User: A phenylalanine on a loop, with lysines close by, marks this site on the probable chemoreceptor glutamine deamidase CheD. How does a minibinder meet it?

The target: MEYKEIKIGIGDCNIAKPPDRLITIGLGSCIGIALFDKHSKVGGLAHIMLPDSSKFSKITNELKFADLAIPTLVSQMKNAGAKEKFLRAKIAGGASMFTFSDKSMNMDIGDRNAKAVKEILQKLSIPIDSEDTGGNKGRTVIFDTVTGILYVKTIGEGIKEI

The starting binder, 80 residues: QSFVEQLLKALEEKGDDASPETLEDVIDESFDKEKDRYQDEVSEKSLREYALFQKLYFALEDNPNINAKSLVAIVKAFMQ

A model of the two together, with the target as the first chain:
């Protein structure tokens, strides 16, 4: 099978159609969000770092924030032929990457990101078909627009299909 | 660790009366220098460093009047 892997960096998003794949690496406490319209075969992937842009006075990269990246990705997918009512999501990431000796400093960054992503998707009426969040290991995800499968490669573990 | 030491020094140099916006600028500049490496490298070290930046940003988000001393404490805890 001939395909391109389209790499999504931190605070970035992009779309693809069959036979291409979308990949993002370095999902520690970040969330990878795959969206897919199986009818148009338009897929999308975003890599967010922070939940909420409204808390910052200065925004140098809008797409690192879930509240801006998800609507932007939906808009890009619609411009490519997707219909919002057909979008479904798969998400991965949100790990806890290190522990402070001061227990109060160990607020779960990954959990806060995952909760924000789910809230935004729910508000947009985009169902989440599968999820691989939490834990304490980094992940790489690959979204295959041919099959709609999200492959999740967790450091030190095998590959999962979700 | 030299990048983390540089970040620590930059925060300390701003002093306790630096505004949260000034401290955010220091963190942004430091993150921008390193983010390409995080996009190309998948290691426990790089993911821990990336999580340090996320923790600093969450501290800014949670504490609108945060001072340099609080951010320095986070970086020092990471270095332990």
């Amino acid at each position: 099978m001939e395909y391109k892997e389209i790499k999504i960096g931190i605070g970035d998003c992009n779309i693809a159609k069959p036979p291409d794949r979308l990949i993002t690496i370095g999902l520690g406490s970040c969330i990878g969000i795959a969206l897919f319209d199986k009818h148009s075969k338009v897929g999308g992937l975003a890599h967010i770092m922070l939940p909420d842009s409204s808390k910052f006075s200065k925004i140098t990269n809008e797409l690192k924030f879930a509240d801006l990246a998800i609507p932007t990705l939906v808009s890009q997918m619609k411009n490519a032929g997707a219909k919002e009512k057909f979008l479904r999501a798969k998400i991965a990431g949100g790990a806890s990457m290190f522990t402070f000796s001061d227990k109060s400093m160990n607020m779960d960054i990954g959990d806060r990101n995952a909760k924000a992503v789910k809230e935004i998707l729910q508000k947009l009426s985009i169902p989440i078909d599968s999820e691989d969040t939490g834990g304490n290991k980094g992940r790489t995800v690959i979204f295959d627009t041919v099959t709609g499968i999200l492959y999740v490669k967790t450091i030190g573990e095998g590959i999962k299909e979700i | 660790q030299s990048f983390v030491e540089q970040l620590l020094k930059a925060l300390e140099e701003k002093g306790d009366d630096a505004s949260p916006e000034t401290l955010e600028d220091v963190i942004d500049e430091s993150f921008d220098k390193e983010k390409d490496r995080y996009q190309d490298e998948v290691s426990e070290k790089s993911l821990r460093e990336y999580a340090l930046f996320q923790k600093l940003y969450f501290a800014l988000e949670d504490n609108p009047n945060i001072n340099a001393k609080s951010l320095v404490a986070i970086v020092k805890a990471f270095m332990q």

Expert: Every structure and effect described here is predicted, and none is measured. That phenylalanine is target F56, met by binder E24, Y57, L60 and E61. The binder's third helix also runs past target M49, L50, I109 and R112, while its fourth covers target F98, F100 and M105. Each mutant alters the binder and is compared with the template, the best design so far.

User: What does V42I do?

Expert: It scores about level with the template. This loop residue touches target I25 and I155 as valine, but only I155 as isoleucine. Binder F31 and Q39 gain contacts with target I10, perhaps compensating.

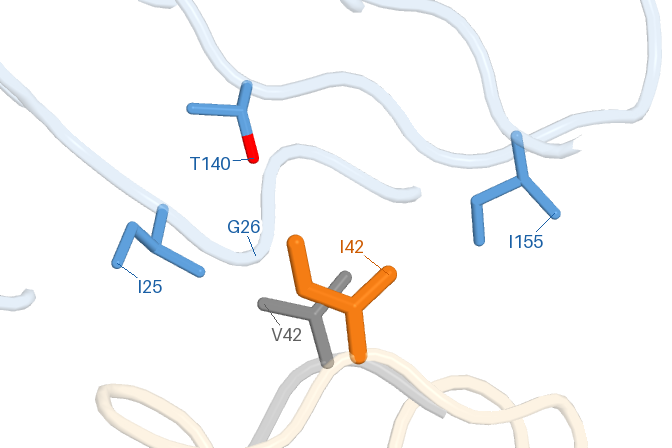
V42I near target I25 and I155, with the old side chain gray, the new one orange and target residues blue. In every panel, a dashed line is a polar contact in that particular model; the description keeps to bonds found in a majority of the models.

User: And K35E with L52D?

Expert: The modelled interface deteriorates sharply, and the binder can no longer be placed reliably. Binder K35, in helix 2, had no stable contact, and L52, in helix 3, only grazed target F98. Replacing leucine with aspartate might destabilize the binder itself, but the mutations are not separated.

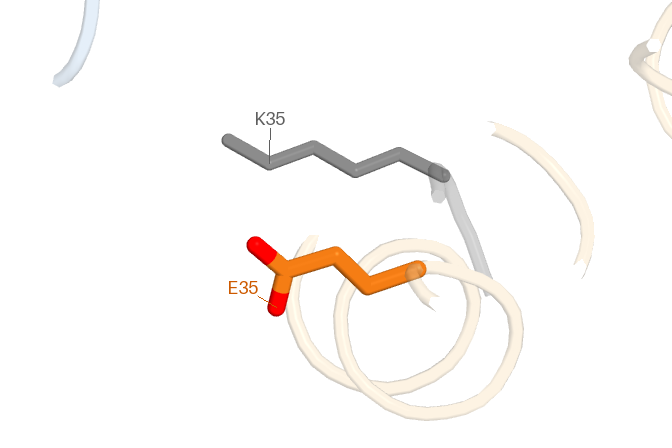
K35E laid onto the earlier design's pose, with no target residue near enough to draw.

User: How about Y57L and E61D in helix 3?

Expert: Predicted affinity falls. Leucine keeps target L50 and F56 but loses M49, and the shorter aspartate gives up the salt bridge to target R112. Binder K55 also loses its hydrogen bond to target M105. No single loss can be blamed.

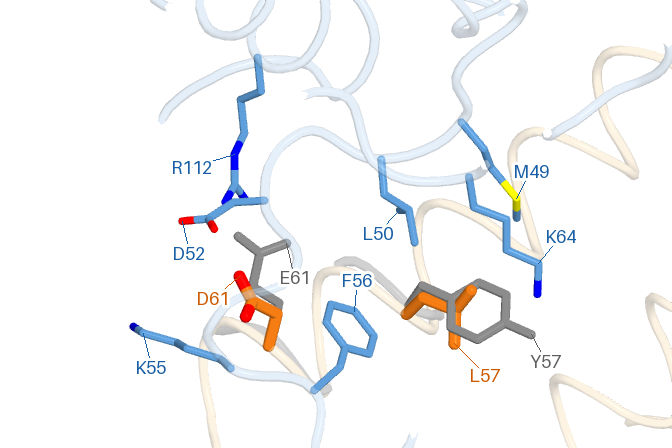
Y57L and E61D beside target M49, L50, F56 and R112.

User: What about V42L, F58H and A73R?

Expert: This mutant scores below the template. Binder L42 loses target I25. In helix 3, H58 loses target L50 but gains M107 and a hydrogen bond to R112, while R73, in helix 4, forms a salt bridge with target D102. New polar contacts evidently don't guarantee a gain.

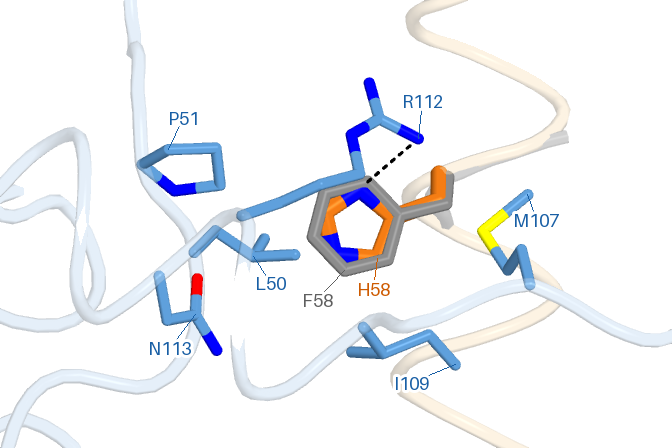
F58H among target L50, P51, M107, I109 and R112.

User: Suppose we take D25W, E61V and A73F?

Expert: Predicted affinity hardly moves. Binder positions 25 and 61 lose their salt bridges to target K58 and R112, while F73 settles against target M105. Either those bridges contribute little or the added nonpolar contact offsets them.

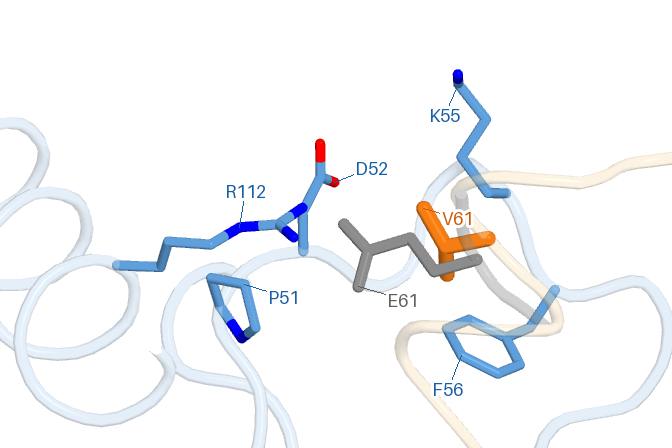
E61V next to target K55, F56 and R112.

User: F31I with R48E?

Expert: The modelled interface is about as good as before. Binder I31, in helix 2, still meets target M49, and E48, in helix 3, still lies against target F98. The tolerated charge reversal suggests that this contact uses the side chain's carbon stem.

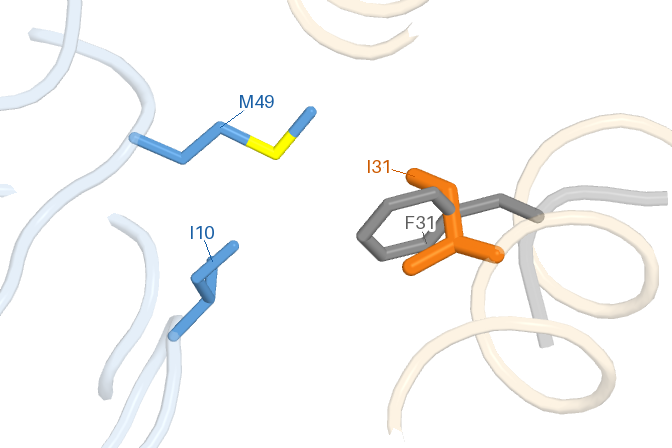
F31I near target I10 and M49.

User: What happens with Y57E and L60Q?

Expert: The modelled interface deteriorates. Binder E57 gains a salt bridge to target K64 but loses M49, and Q60 drops the leucine's contact with target F56. Polar groups probably make poorer cover for this greasy patch.

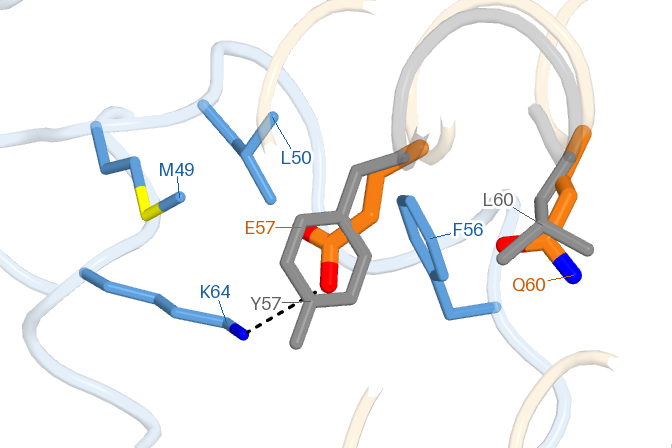
Y57E and L60Q with target M49, L50, F56 and K64.

User: And E21F, K55Q and F58V?

Expert: They leave predicted affinity roughly unchanged. Binder F21, in helix 2, only brushes the target. Q55 trades target F100 and M105 for F98, and V58 keeps target I109 and R112 but loses L50 and P51. The contacts don't explain why these losses cost so little.

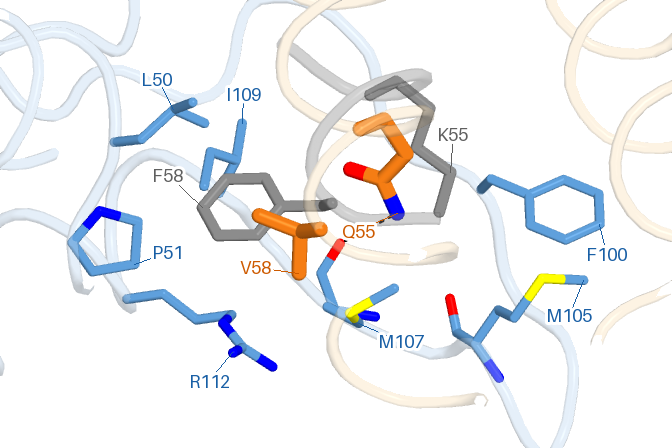
K55Q and F58V facing target F100, M105, I109 and R112.

User: What of F31W, K35Q and Q39R in helix 2?

Expert: Together they score below the template. Tryptophan adds target I10 to the M49 contact, and binder Q35 just reaches target N61. Binder R39 loses the glutamine's backbone hydrogen bond to target K7 and its contact with G9, a plausible but unisolated cause.

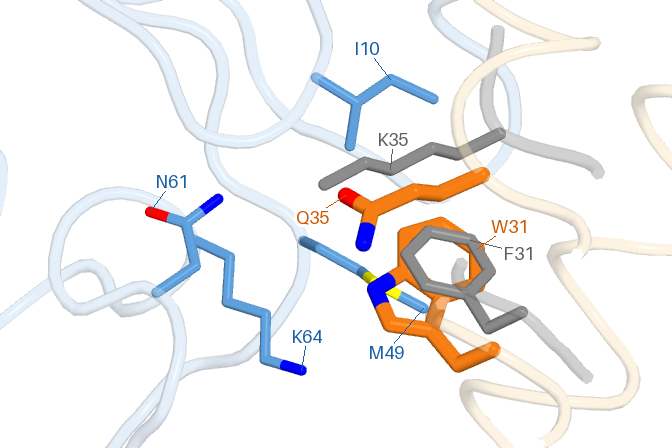
F31W and K35Q near target I10, M49 and N61.

User: F58L and A77V?

Expert: There is no appreciable change in predicted affinity. Leucine keeps the ring's contacts with target L50, P51, I109 and R112, so aromaticity seems optional here. In helix 4, binder V77 keeps target F100 and exchanges M105 for F98.

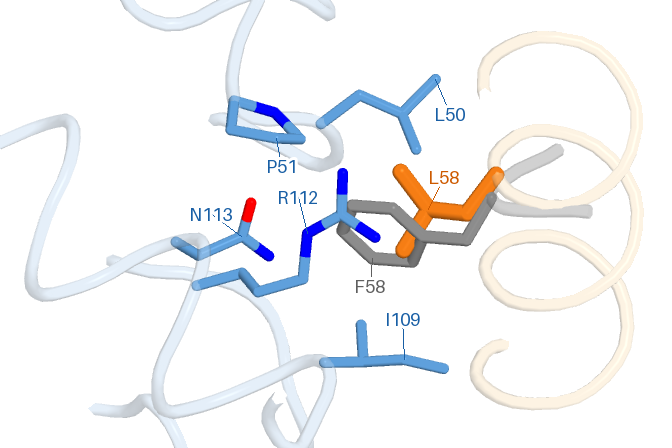
F58L against target L50, P51, I109 and R112.

User: How does L47R with Y57F and F58Y fare?

Expert: It scores far below the template, with no trustworthy binding arrangement. Binder L47, in helix 3, lay against target G26, G28 and M97, where a long, charged arginine may not fit. The aromatic swaps look milder but cannot be cleared.

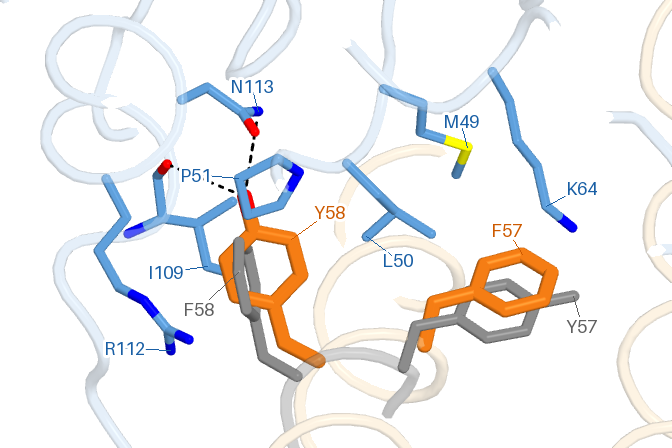
Y57F and F58Y with target M49, L50, P51 and R112.

User: What about E24Q and P64K?

Expert: Predicted affinity rises, and this mutant becomes the template. In helix 2, binder E24 rested against target F56, whereas Q24 hydrogen-bonds to the backbone of target K58. An amide can donate a hydrogen bond, which a carboxylate cannot. Binder loop position 64 has no lasting target contact either way, though it could act indirectly.

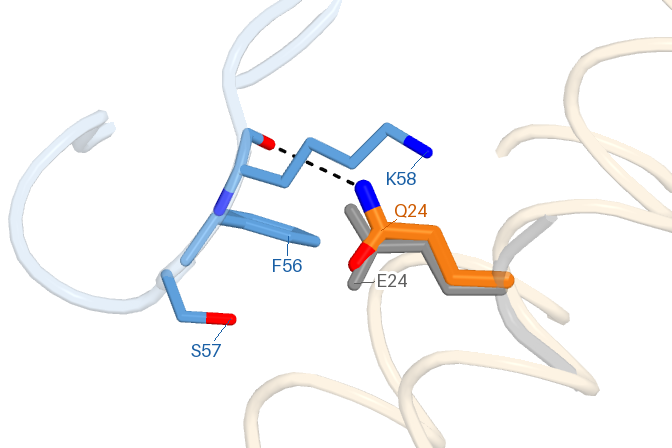
E24Q beside target F56, S57 and K58.

User: D28H, D40A and R48I?

Expert: Predicted affinity falls steeply. All of these binder positions touched the target only lightly. In helix 2, H28 now engages target K64 and F65, while A40 loses touch; I48 still skims target F98. Binder Q24 loses its hydrogen bond and V42 leaves target I155, suggesting a shifted fit.

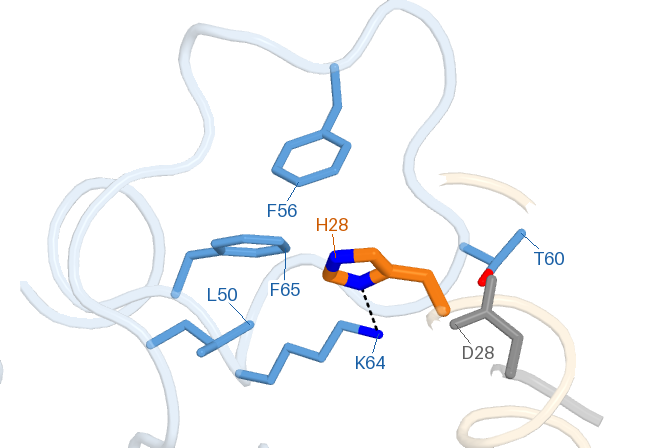
D28H near target T60, K64 and F65.

User: And Q24R alone?

Expert: It scores below the template. Arginine keeps the backbone hydrogen bond to target K58 and adds contact with that residue and F56, so the contacts don't explain the drop. Its positive charge may be unwelcome beside the lysine.

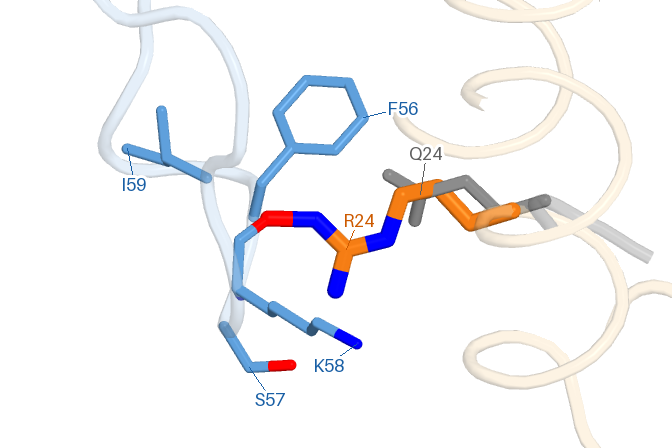
Q24R alongside target F56 and K58.

User: What does E61G do?

Expert: The modelled interface improves greatly, making this the template. Glutamate lay against target K55 and F56 and formed a salt bridge with R112; glycine hardly reaches the first pair and has no bridge. Binder F31 gains target I10. Removing the side chain may relieve crowding that aspartate and valine would retain, though those came with other mutations.

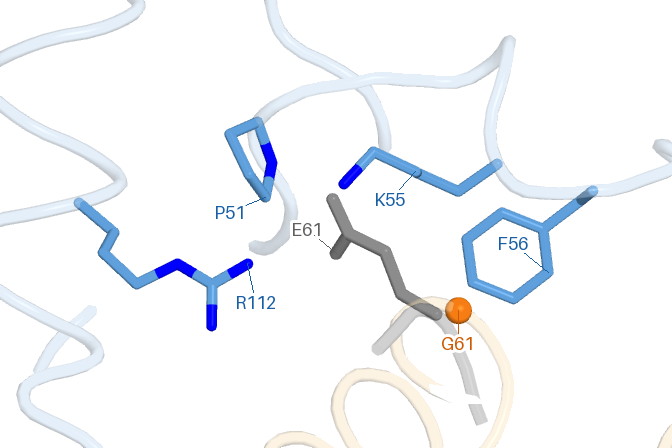
E61G near target K55, F56 and R112.

User: And Y57V?

Expert: Predicted affinity falls a long way. Valine retains target L50 and F56 but loses M49. Short and branched near the backbone, it probably fills this space poorly and is less suited to a helix.

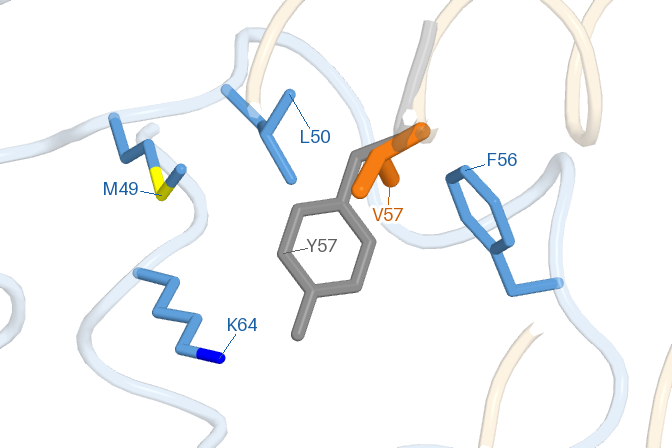
Y57V facing target M49, L50 and F56.

User: What about L47Q, Y50V and Y57M, all in helix 3?

Expert: This mutant scores above the template and replaces it. Binder Q47 keeps target G26 and M97 and adds G28, while V50 has only a faint hold on target I10, which tyrosine touched fully. Binder M57 keeps target L50 and F56 without M49, so losing M49 cannot alone explain the other results at this position. Methionine's flexible length may fit better, but no mutation here earns individual credit.

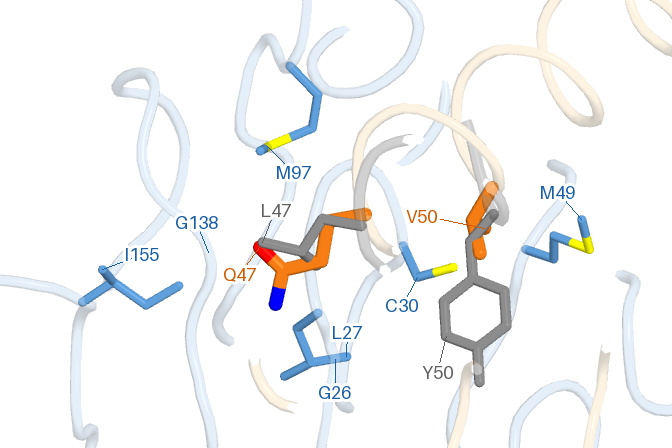
L47Q and Y50V near target G26, C30, M49 and M97.

User: Which design comes out best overall?

Expert: That last mutant, which carries E24Q, L47Q, Y50V, Y57M, E61G and P64K. It scores far above the start, and its interface is predicted with confidence.

Its sequence: QSFVEQLLKALEEKGDDASPETLQDVIDESFDKEKDRYQDEVSEKSQREVALFQKLMFALGDNKNINAKSLVAIVKAFMQ

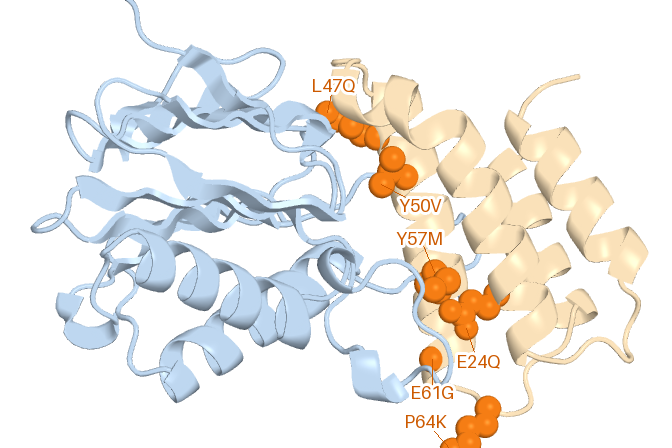
The final complex, with the target pale blue, the binder pale orange and side chains that differ from the start as orange spheres.

User: So what does this target want from a binder?

Expert: The predictions favor a largely nonpolar face on helix 3. Binder position 57 covers target L50 and F56, with methionine or tyrosine, and position 58 meets target I109 and R112, with phenylalanine or leucine. Glycine at binder 61 is the clearest single gain, and a neutral side chain at 47 appears to suit target G26, G28 and M97.

Around that face, they favor glutamine at binder 24 for the target K58 backbone. The best design also keeps Q39 and Q54 bonded to target backbone, F31 against target I10 and M49, and A77 and F78 over target F100 and F98, though these are not tested singly.

They argue against valine at binder 57 and arginine at 24. Arginine at 39 or 47, glutamate at 57 and aspartate at 52 are suspect, but only from combined mutations. Across these mutants, the predictions seem to favor a comfortable fit over additional salt bridges.